# Side-chain replacements in a nanobody against a phytocyanin domain

The target is a phytocyanin domain-containing protein from the BOP clade.

Target sequence: MWRCLCMSMLFKYSPSAHNVVAVNAAGYKSCSAPRGAKVYKSGSDRVTLARGTNYFICSFPGHCQAGMKIAVTAA

Starting nanobody, numbered sequentially rather than by an antibody scheme: QVQLVESGGGLVQAGGSLRLSCAASGFTEGINLTAWYRQAPGKEREWVAAILSPGGTTRYADSVKGRFTISRDNAKNTVYLQMNSLKPEDTAVYYCNVLKRSGGPFPKDYWGQGTQVTVSA

A model of the two together, with the target as the first chain:
Amino acid sequence: MWRCLCMSMLFKYSPSAHNVVAVNAAGYKSCSAPRGAKVYKSGSDRVTLARGTNYFICSFPGHCQAGMKIAVTAA
Amino acid sequence: QVQLVESGGGLVQAGGSLRLSCAASGFTEGINLTAWYRQAPGKEREWVAAILSPGGTTRYADSVKGRFTISRDNAKNTVYLQMNSLKPEDTAVYYCNVLKRSGGPFPKDYWGQGTQVTVSA
Repeated sequence: MWRCLCMSMLFKYSPSAHNVVAVNAAGYKSCSAPRGAKVYKSGSDRVTLARGTNYFICSFPGHCQAGMKIAVTAA
Repeated sequence: QVQLVESGGGLVQAGGSLRLSCAASGFTEGINLTAWYRQAPGKEREWVAAILSPGGTTRYADSVKGRFTISRDNAKNTVYLQMNSLKPEDTAVYYCNVLKRSGGPFPKDYWGQGTQVTVSA
């Protein structure tokens, strides 16, 4: 049975106002990034999803709290 | 129909003050965040300050903390940036940005046309 470990997500955004930071579930809830978190900032990023739930936030001040975040599950 | 109208830019000497306004109209749902960005010639646009709605929590870039104050008048649907102790390095086009919840997975942002601030030595 083929698994979706190679699924990807395309993030398109204005890079002067947003970024994409890979976080864990705690960071998603608290809108904080752990030390050394992977940061995407090109404005058009294709990100390979790991199996399970993947969490991303925008780390620009206030953006995550205003709803600029996503949880996506790849099975 | 959605419009952001910036005003209050101008020429001022170092040490002076200006107040920028961002008047928002045409939004059918509440605004989640309003922010100010600026872009100096030859530089990338940089974030300056933000105010969340609701709650009114404010955030500032280190370069302006203590000199700039962001505030909101909900009755007028207008956000202000009070800029005190202005320096020549504050010279830039200042842009208003609104982050509003949309029907999609990400909030949608809207931008004003910008207002020029020039601080002479």

All structures and binding effects described here are computed, not measured.

1. Within the binder, replacing L with H at position 99 decreases predicted affinity. In the starting design, the initial template, this CDR3 leucine rests against target H63. The histidine variant cannot be placed reliably on the target, so a mismatch between its polar ring and this site is only an inference. The template stays.

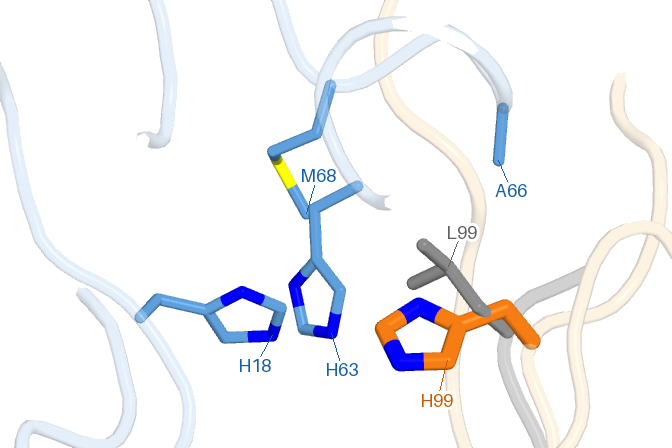
L to H at position 99, overlaid on the template's pose, with the old side chain gray, the new one orange and target H18, H63, A66 and M68 blue. In every panel, a dashed line is a polar contact in that particular model; only those that persist from model to model count as bonds in the text.

2. The variant with L to T at position 33 and L to S at position 52 is judged about neutral for predicted binding. In CDR1, L33 touches target G62, H63 and A66, whereas threonine reaches only A66, hydrogen-bonding to its backbone. In CDR2, serine gives up leucine's contacts with target G62 and Q65. The binder shifts, and new contacts, including its P105 with target L10 and F11, may compensate. Neither replacement is kept.

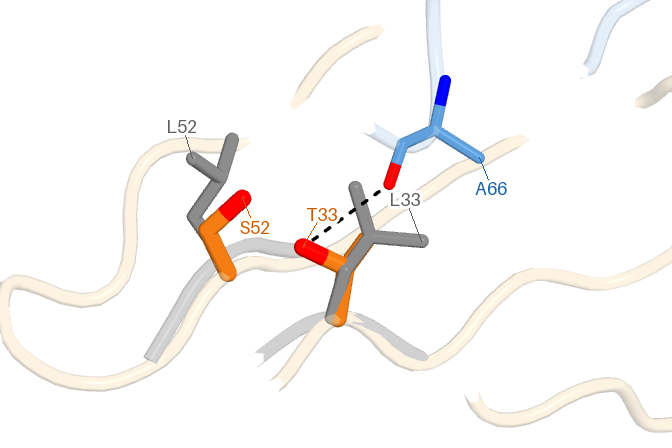
L to T at position 33 and L to S at position 52 beside target A66, with the old binder overlaid on the new pose.

3. In the modelled complex, L to F at position 52 with P to I at position 107 is an affinity-reducing change. The CDR3 proline lies against target G67 and M68, and its ring may hold the loop in shape. The variant has no dependable pose, and the two effects cannot be separated. The template stays.

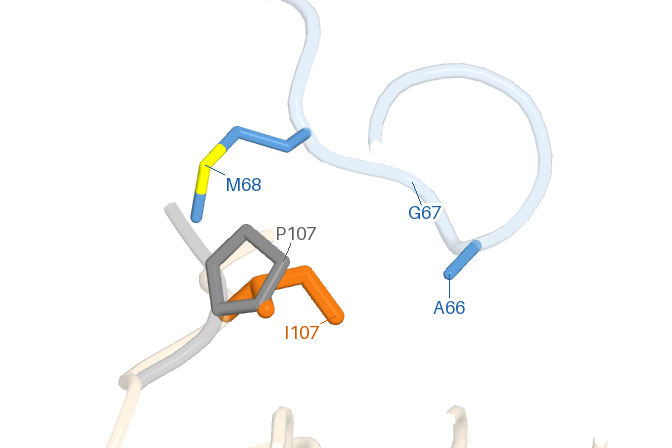
P to I at position 107, with target A66, G67 and M68.

4. With L to I at position 33 and L to R at position 52, interaction is predicted to be disfavoured. Both leucines meet target G62, where a differently branched side chain or a long, charged one may fit poorly. The new contacts are too uncertain to confirm this, and both leucines remain.

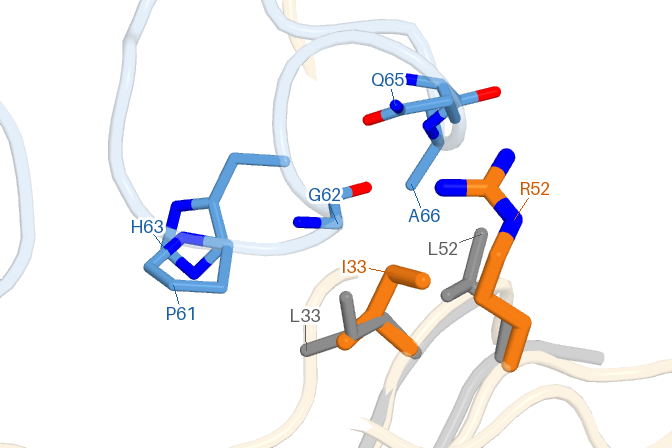
L to I at position 33 and L to R at position 52, overlaid on the template's pose, with target P61, G62, H63, Q65 and A66.

5. Changing N to R at position 32 and L to F at position 99 increases predicted affinity. In CDR1, arginine preserves asparagine's hydrogen bond to the backbone of target A66. Phenylalanine trades target H63 for A66, G67 and M68, while binder F106 and P107 lose some packing. These contacts do not explain the gain. The variant becomes the template.

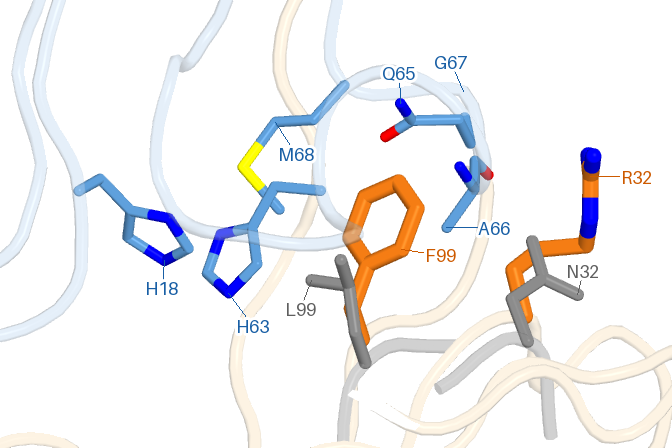
N to R at position 32 and L to F at position 99, with target H18, H63, Q65, A66, G67 and M68.

6. For L to F at position 33, the computed verdict is strongly detrimental. Leucine fits against target G62, H63 and A66, but with phenylalanine no trustworthy binding arrangement emerges. A rigid aromatic ring probably suits this spot less well than leucine does. L33 is retained.

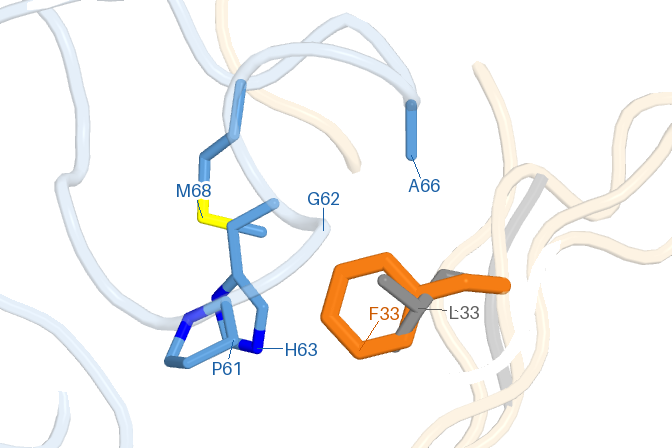
L to F at position 33, overlaid on the template's pose, with target P61, G62, H63, A66 and M68.

7. R to P at position 32 with L to D at position 52 is predicted to be a strongly affinity-reducing change. Proline cannot donate a hydrogen bond to target A66, and aspartate puts a charge where leucine covers target G62, Q65 and A66. Either could be responsible, although the variant's placement is unresolved. The template stays.

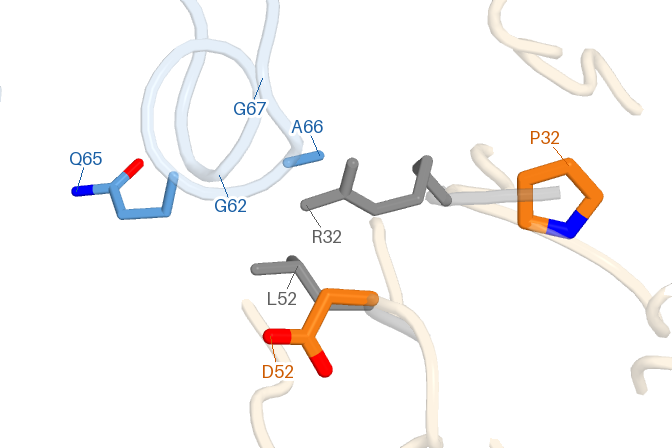
R to P at position 32 and L to D at position 52, overlaid on the template's pose, with target G62, Q65, A66 and G67.

8. With R to K at position 59 and F to L at position 99, interaction is expected to be strongly favoured. Lysine in CDR2 keeps arginine's contact with target P61. Leucine returns to target H63 and also touches M68, while binder F106 regains target M68 and I70, and binder P107 regains target G67. This suggests a better-seated CDR3, though lysine may contribute too. Both replacements enter the template.

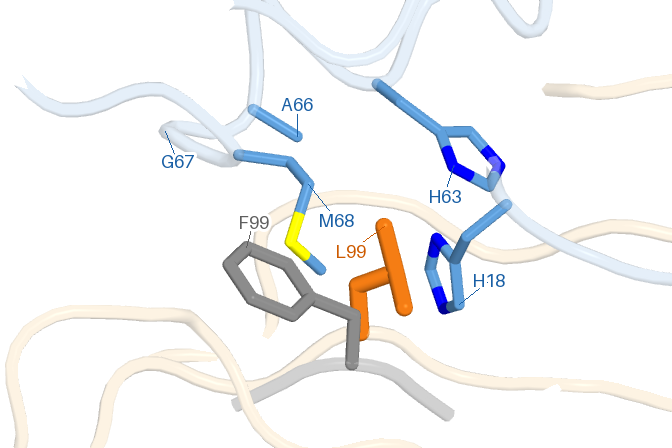
F to L at position 99, with target H18, H63, A66, G67 and M68.

9. Replacing F with L at position 106 increases the binder's predicted affinity. The smaller CDR3 side chain keeps target M68 and K69 but releases I70, which binder P105 now meets. Leucine may supply enough nonpolar surface while letting its neighbour approach the target strand. This variant becomes the template.

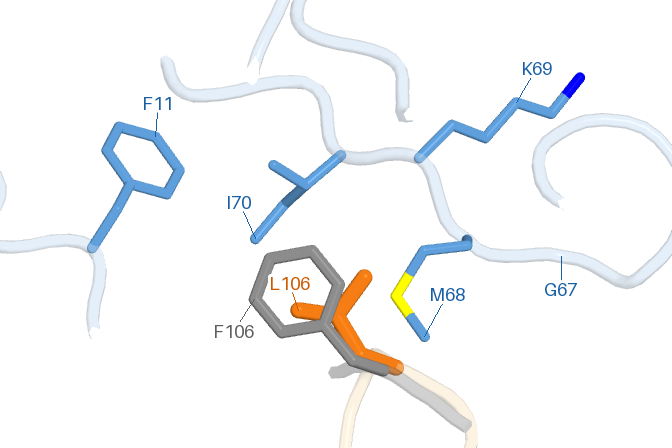
F to L at position 106, with target F11, G67, M68, K69 and I70.

10. The variant with P to R at position 54 and K to H at position 59 is judged beneficial to predicted binding. Neither residue at CDR2 position 54 makes lasting contact with the target, and histidine, like lysine, lies against target P61. Binder R32 recovers its hydrogen bond to target A66, missing from the template's model, so the benefit may be indirect. Both replacements are carried forward.

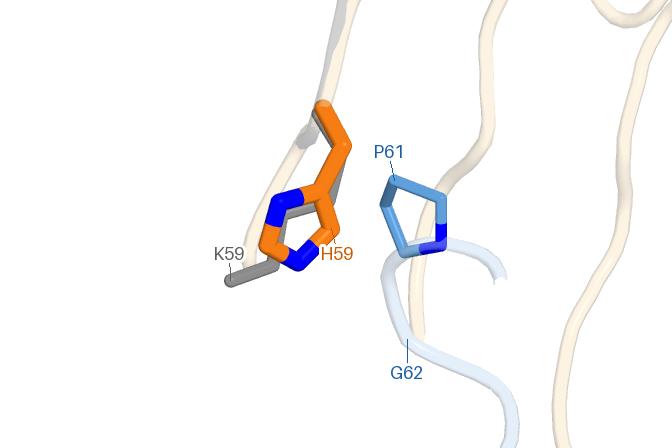
K to H at position 59, with target P61 and G62.

11. In the modelled complex, L to F at position 99 is a strongly affinity-reducing change. Leucine touches target H18, H63 and M68; phenylalanine leaves both histidines for A66 and G67, and binder L106 loses target M68 and K69. The ring appears to unseat CDR3, suggesting that variant 5 improves despite it, although the backgrounds differ. L99 stays.

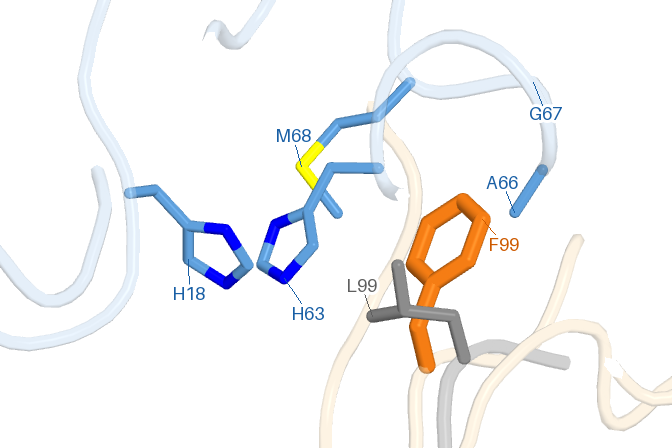
L to F at position 99, with target H18, H63, A66, G67 and M68.

12. With L to I at position 52 and L to P at position 106, interaction is predicted to be disfavoured. Isoleucine keeps target G62 but misses Q65 and A66. Proline keeps target M68 but misses K69, and binder P105 leaves target I70. Thinner packing at either site could account for the decline. The template stays.

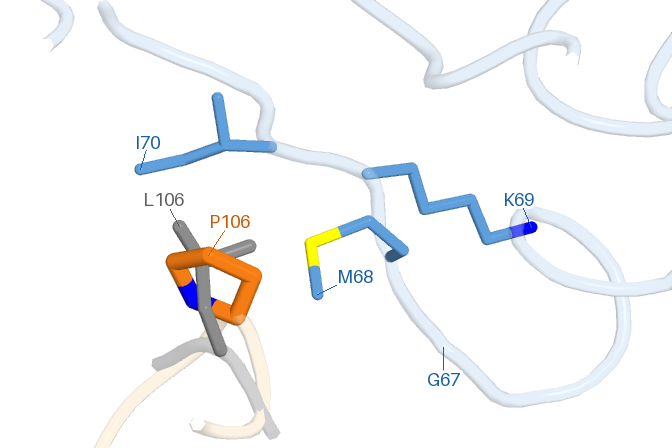
L to P at position 106, with target G67, M68, K69 and I70.

13. Changing L to A at position 33 and H to R at position 59 greatly decreases predicted affinity. Alanine only grazes target A66, and arginine brushes target Q65 instead of resting on P61. The binder shifts and its R32 loses the hydrogen bond to target A66. Since earlier templates accommodate R59, the loss of leucine's bulk is a plausible but unisolated cause. Neither replacement is kept.

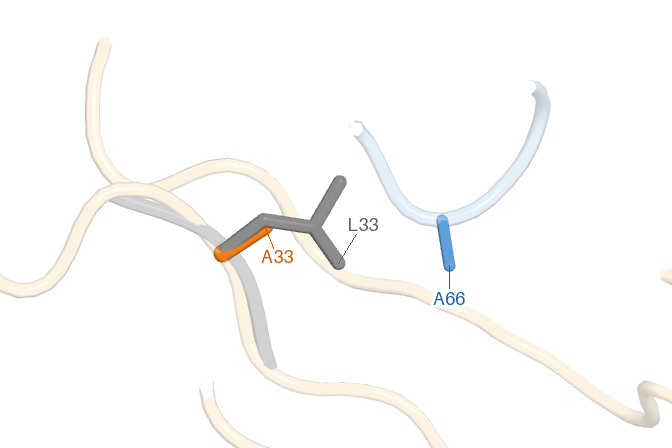
L to A at position 33 beside target A66, with the old binder overlaid on the new pose.

14. For R to H at position 32 with L to Q at position 52, the computed verdict is detrimental. Histidine still touches target A66 but makes no hydrogen bond to its backbone. The polar glutamine retains target G62 and loses Q65 and A66. Either loss may matter, and the template stays.

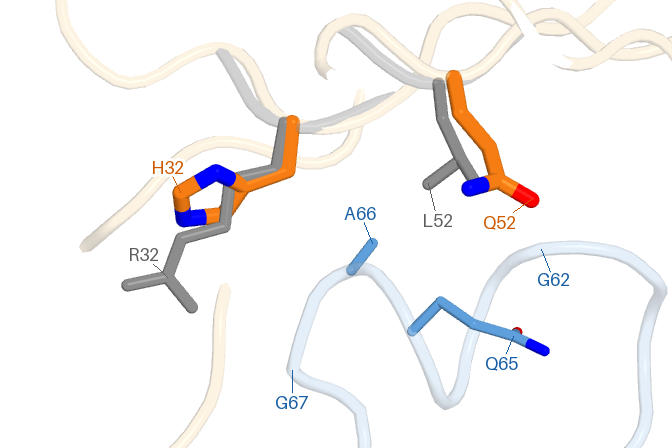
R to H at position 32 and L to Q at position 52, with target G62, Q65, A66 and G67.

15. L to F at both positions 33 and 106 is predicted to be a strongly affinity-reducing change. F33 keeps leucine's partners and F106 adds target I70, but binder R32 loses its hydrogen bond and framework W47 loses target F60. Extra bulk seems to disturb contacts elsewhere, and variants 6 and 9 favour leucine at each position separately. Both leucines remain.

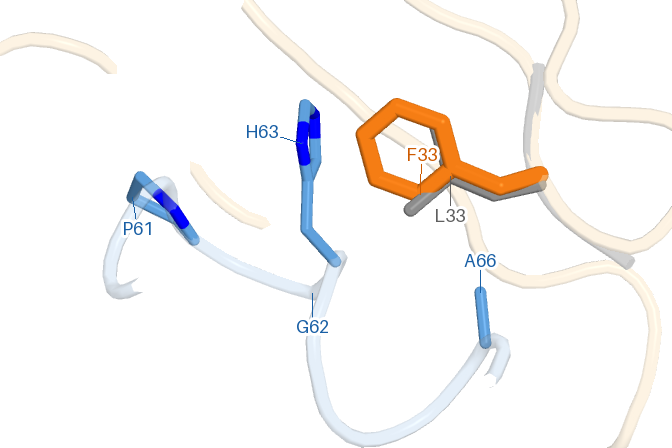
L to F at position 33, with target P61, G62, H63 and A66.

16. With L to F at position 33 and A to W at position 50, interaction is expected to be strongly disfavoured. In CDR2, tryptophan covers target P61 and G62, where alanine scarcely reaches P61, and F33 again keeps leucine's partners. Binder N97 gains a hydrogen bond to target H63, yet binder R32, Y37 and W47 lose packing against target A66, A17 and F60, respectively. Tryptophan does not rescue F33, and its own effect is unknown. The template stays.

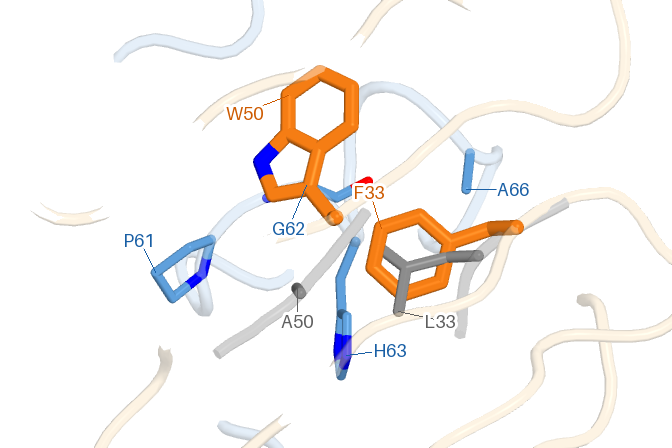
L to F at position 33 and A to W at position 50, with target P61, G62, H63 and A66.

17. Replacing P with D at position 107 greatly decreases predicted affinity. Proline sits against target G67 and M68, whereas aspartate merely skims these and A66. Binder L99 also loses target H63, and binder L106 loses target K69. A charge beside methionine, a looser loop, or both may be responsible. P107 is retained.

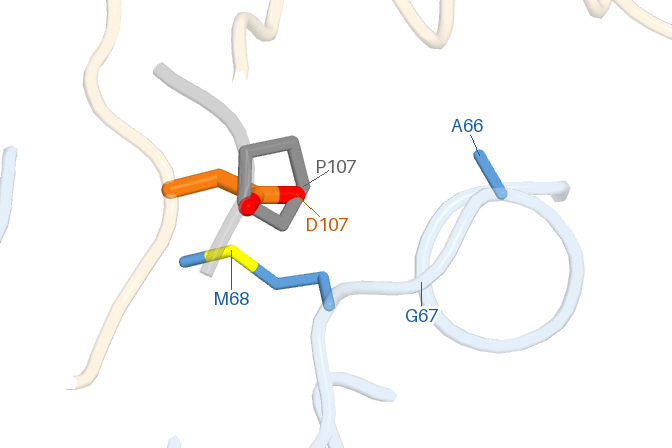
P to D at position 107, with target A66, G67 and M68.

The best design is variant 10, which has a confidently modelled interface and is predicted to bind far better than the starting nanobody. It carries N to R at position 32, P to R at position 54, R to H at position 59 and F to L at position 106.

Final sequence: QVQLVESGGGLVQAGGSLRLSCAASGFTEGIRLTAWYRQAPGKEREWVAAILSRGGTTHYADSVKGRFTISRDNAKNTVYLQMNSLKPEDTAVYYCNVLKRSGGPLPKDYWGQGTQVTVSA

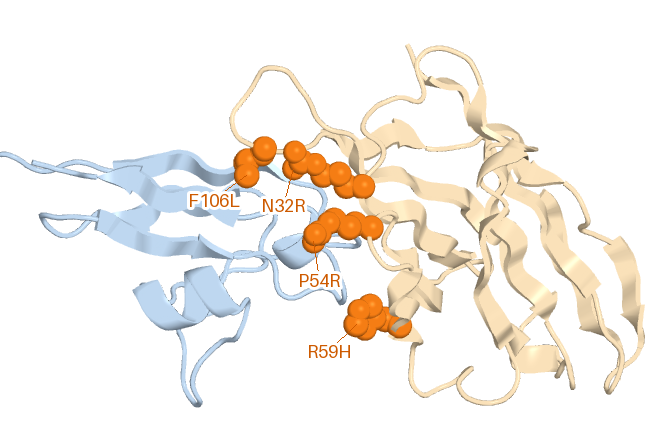
The final complex, with the target pale blue, the binder pale orange and side chains that differ from the start as orange spheres.

The predictions favour medium-sized nonpolar side chains along the target's G62 to I70 stretch. Binder L33 and L52 cover the surface around target G62 and A66, while binder L99 meets target H18, H63 and M68. Binder P105, L106 and P107 follow target G67 through I70. The favoured design also hydrogen-bonds through R32 to the backbone of target A66, sets H59 against target P61 and carries R54, although none of these replacements is tested alone. The remaining contacts are never varied: binder Y37 and W111 with target A17, binder W47 with target F60 and P61, and a hydrogen bond from binder D109 to target H18.

The predictions most clearly disfavour phenylalanine at binder positions 33, 99 and 106, histidine at 99 and aspartate at 107. Paired replacements also give no reason to abandon leucine at 33 or 52. A side chain that reaches more of this target is not necessarily better, because it may cost its neighbours their contacts.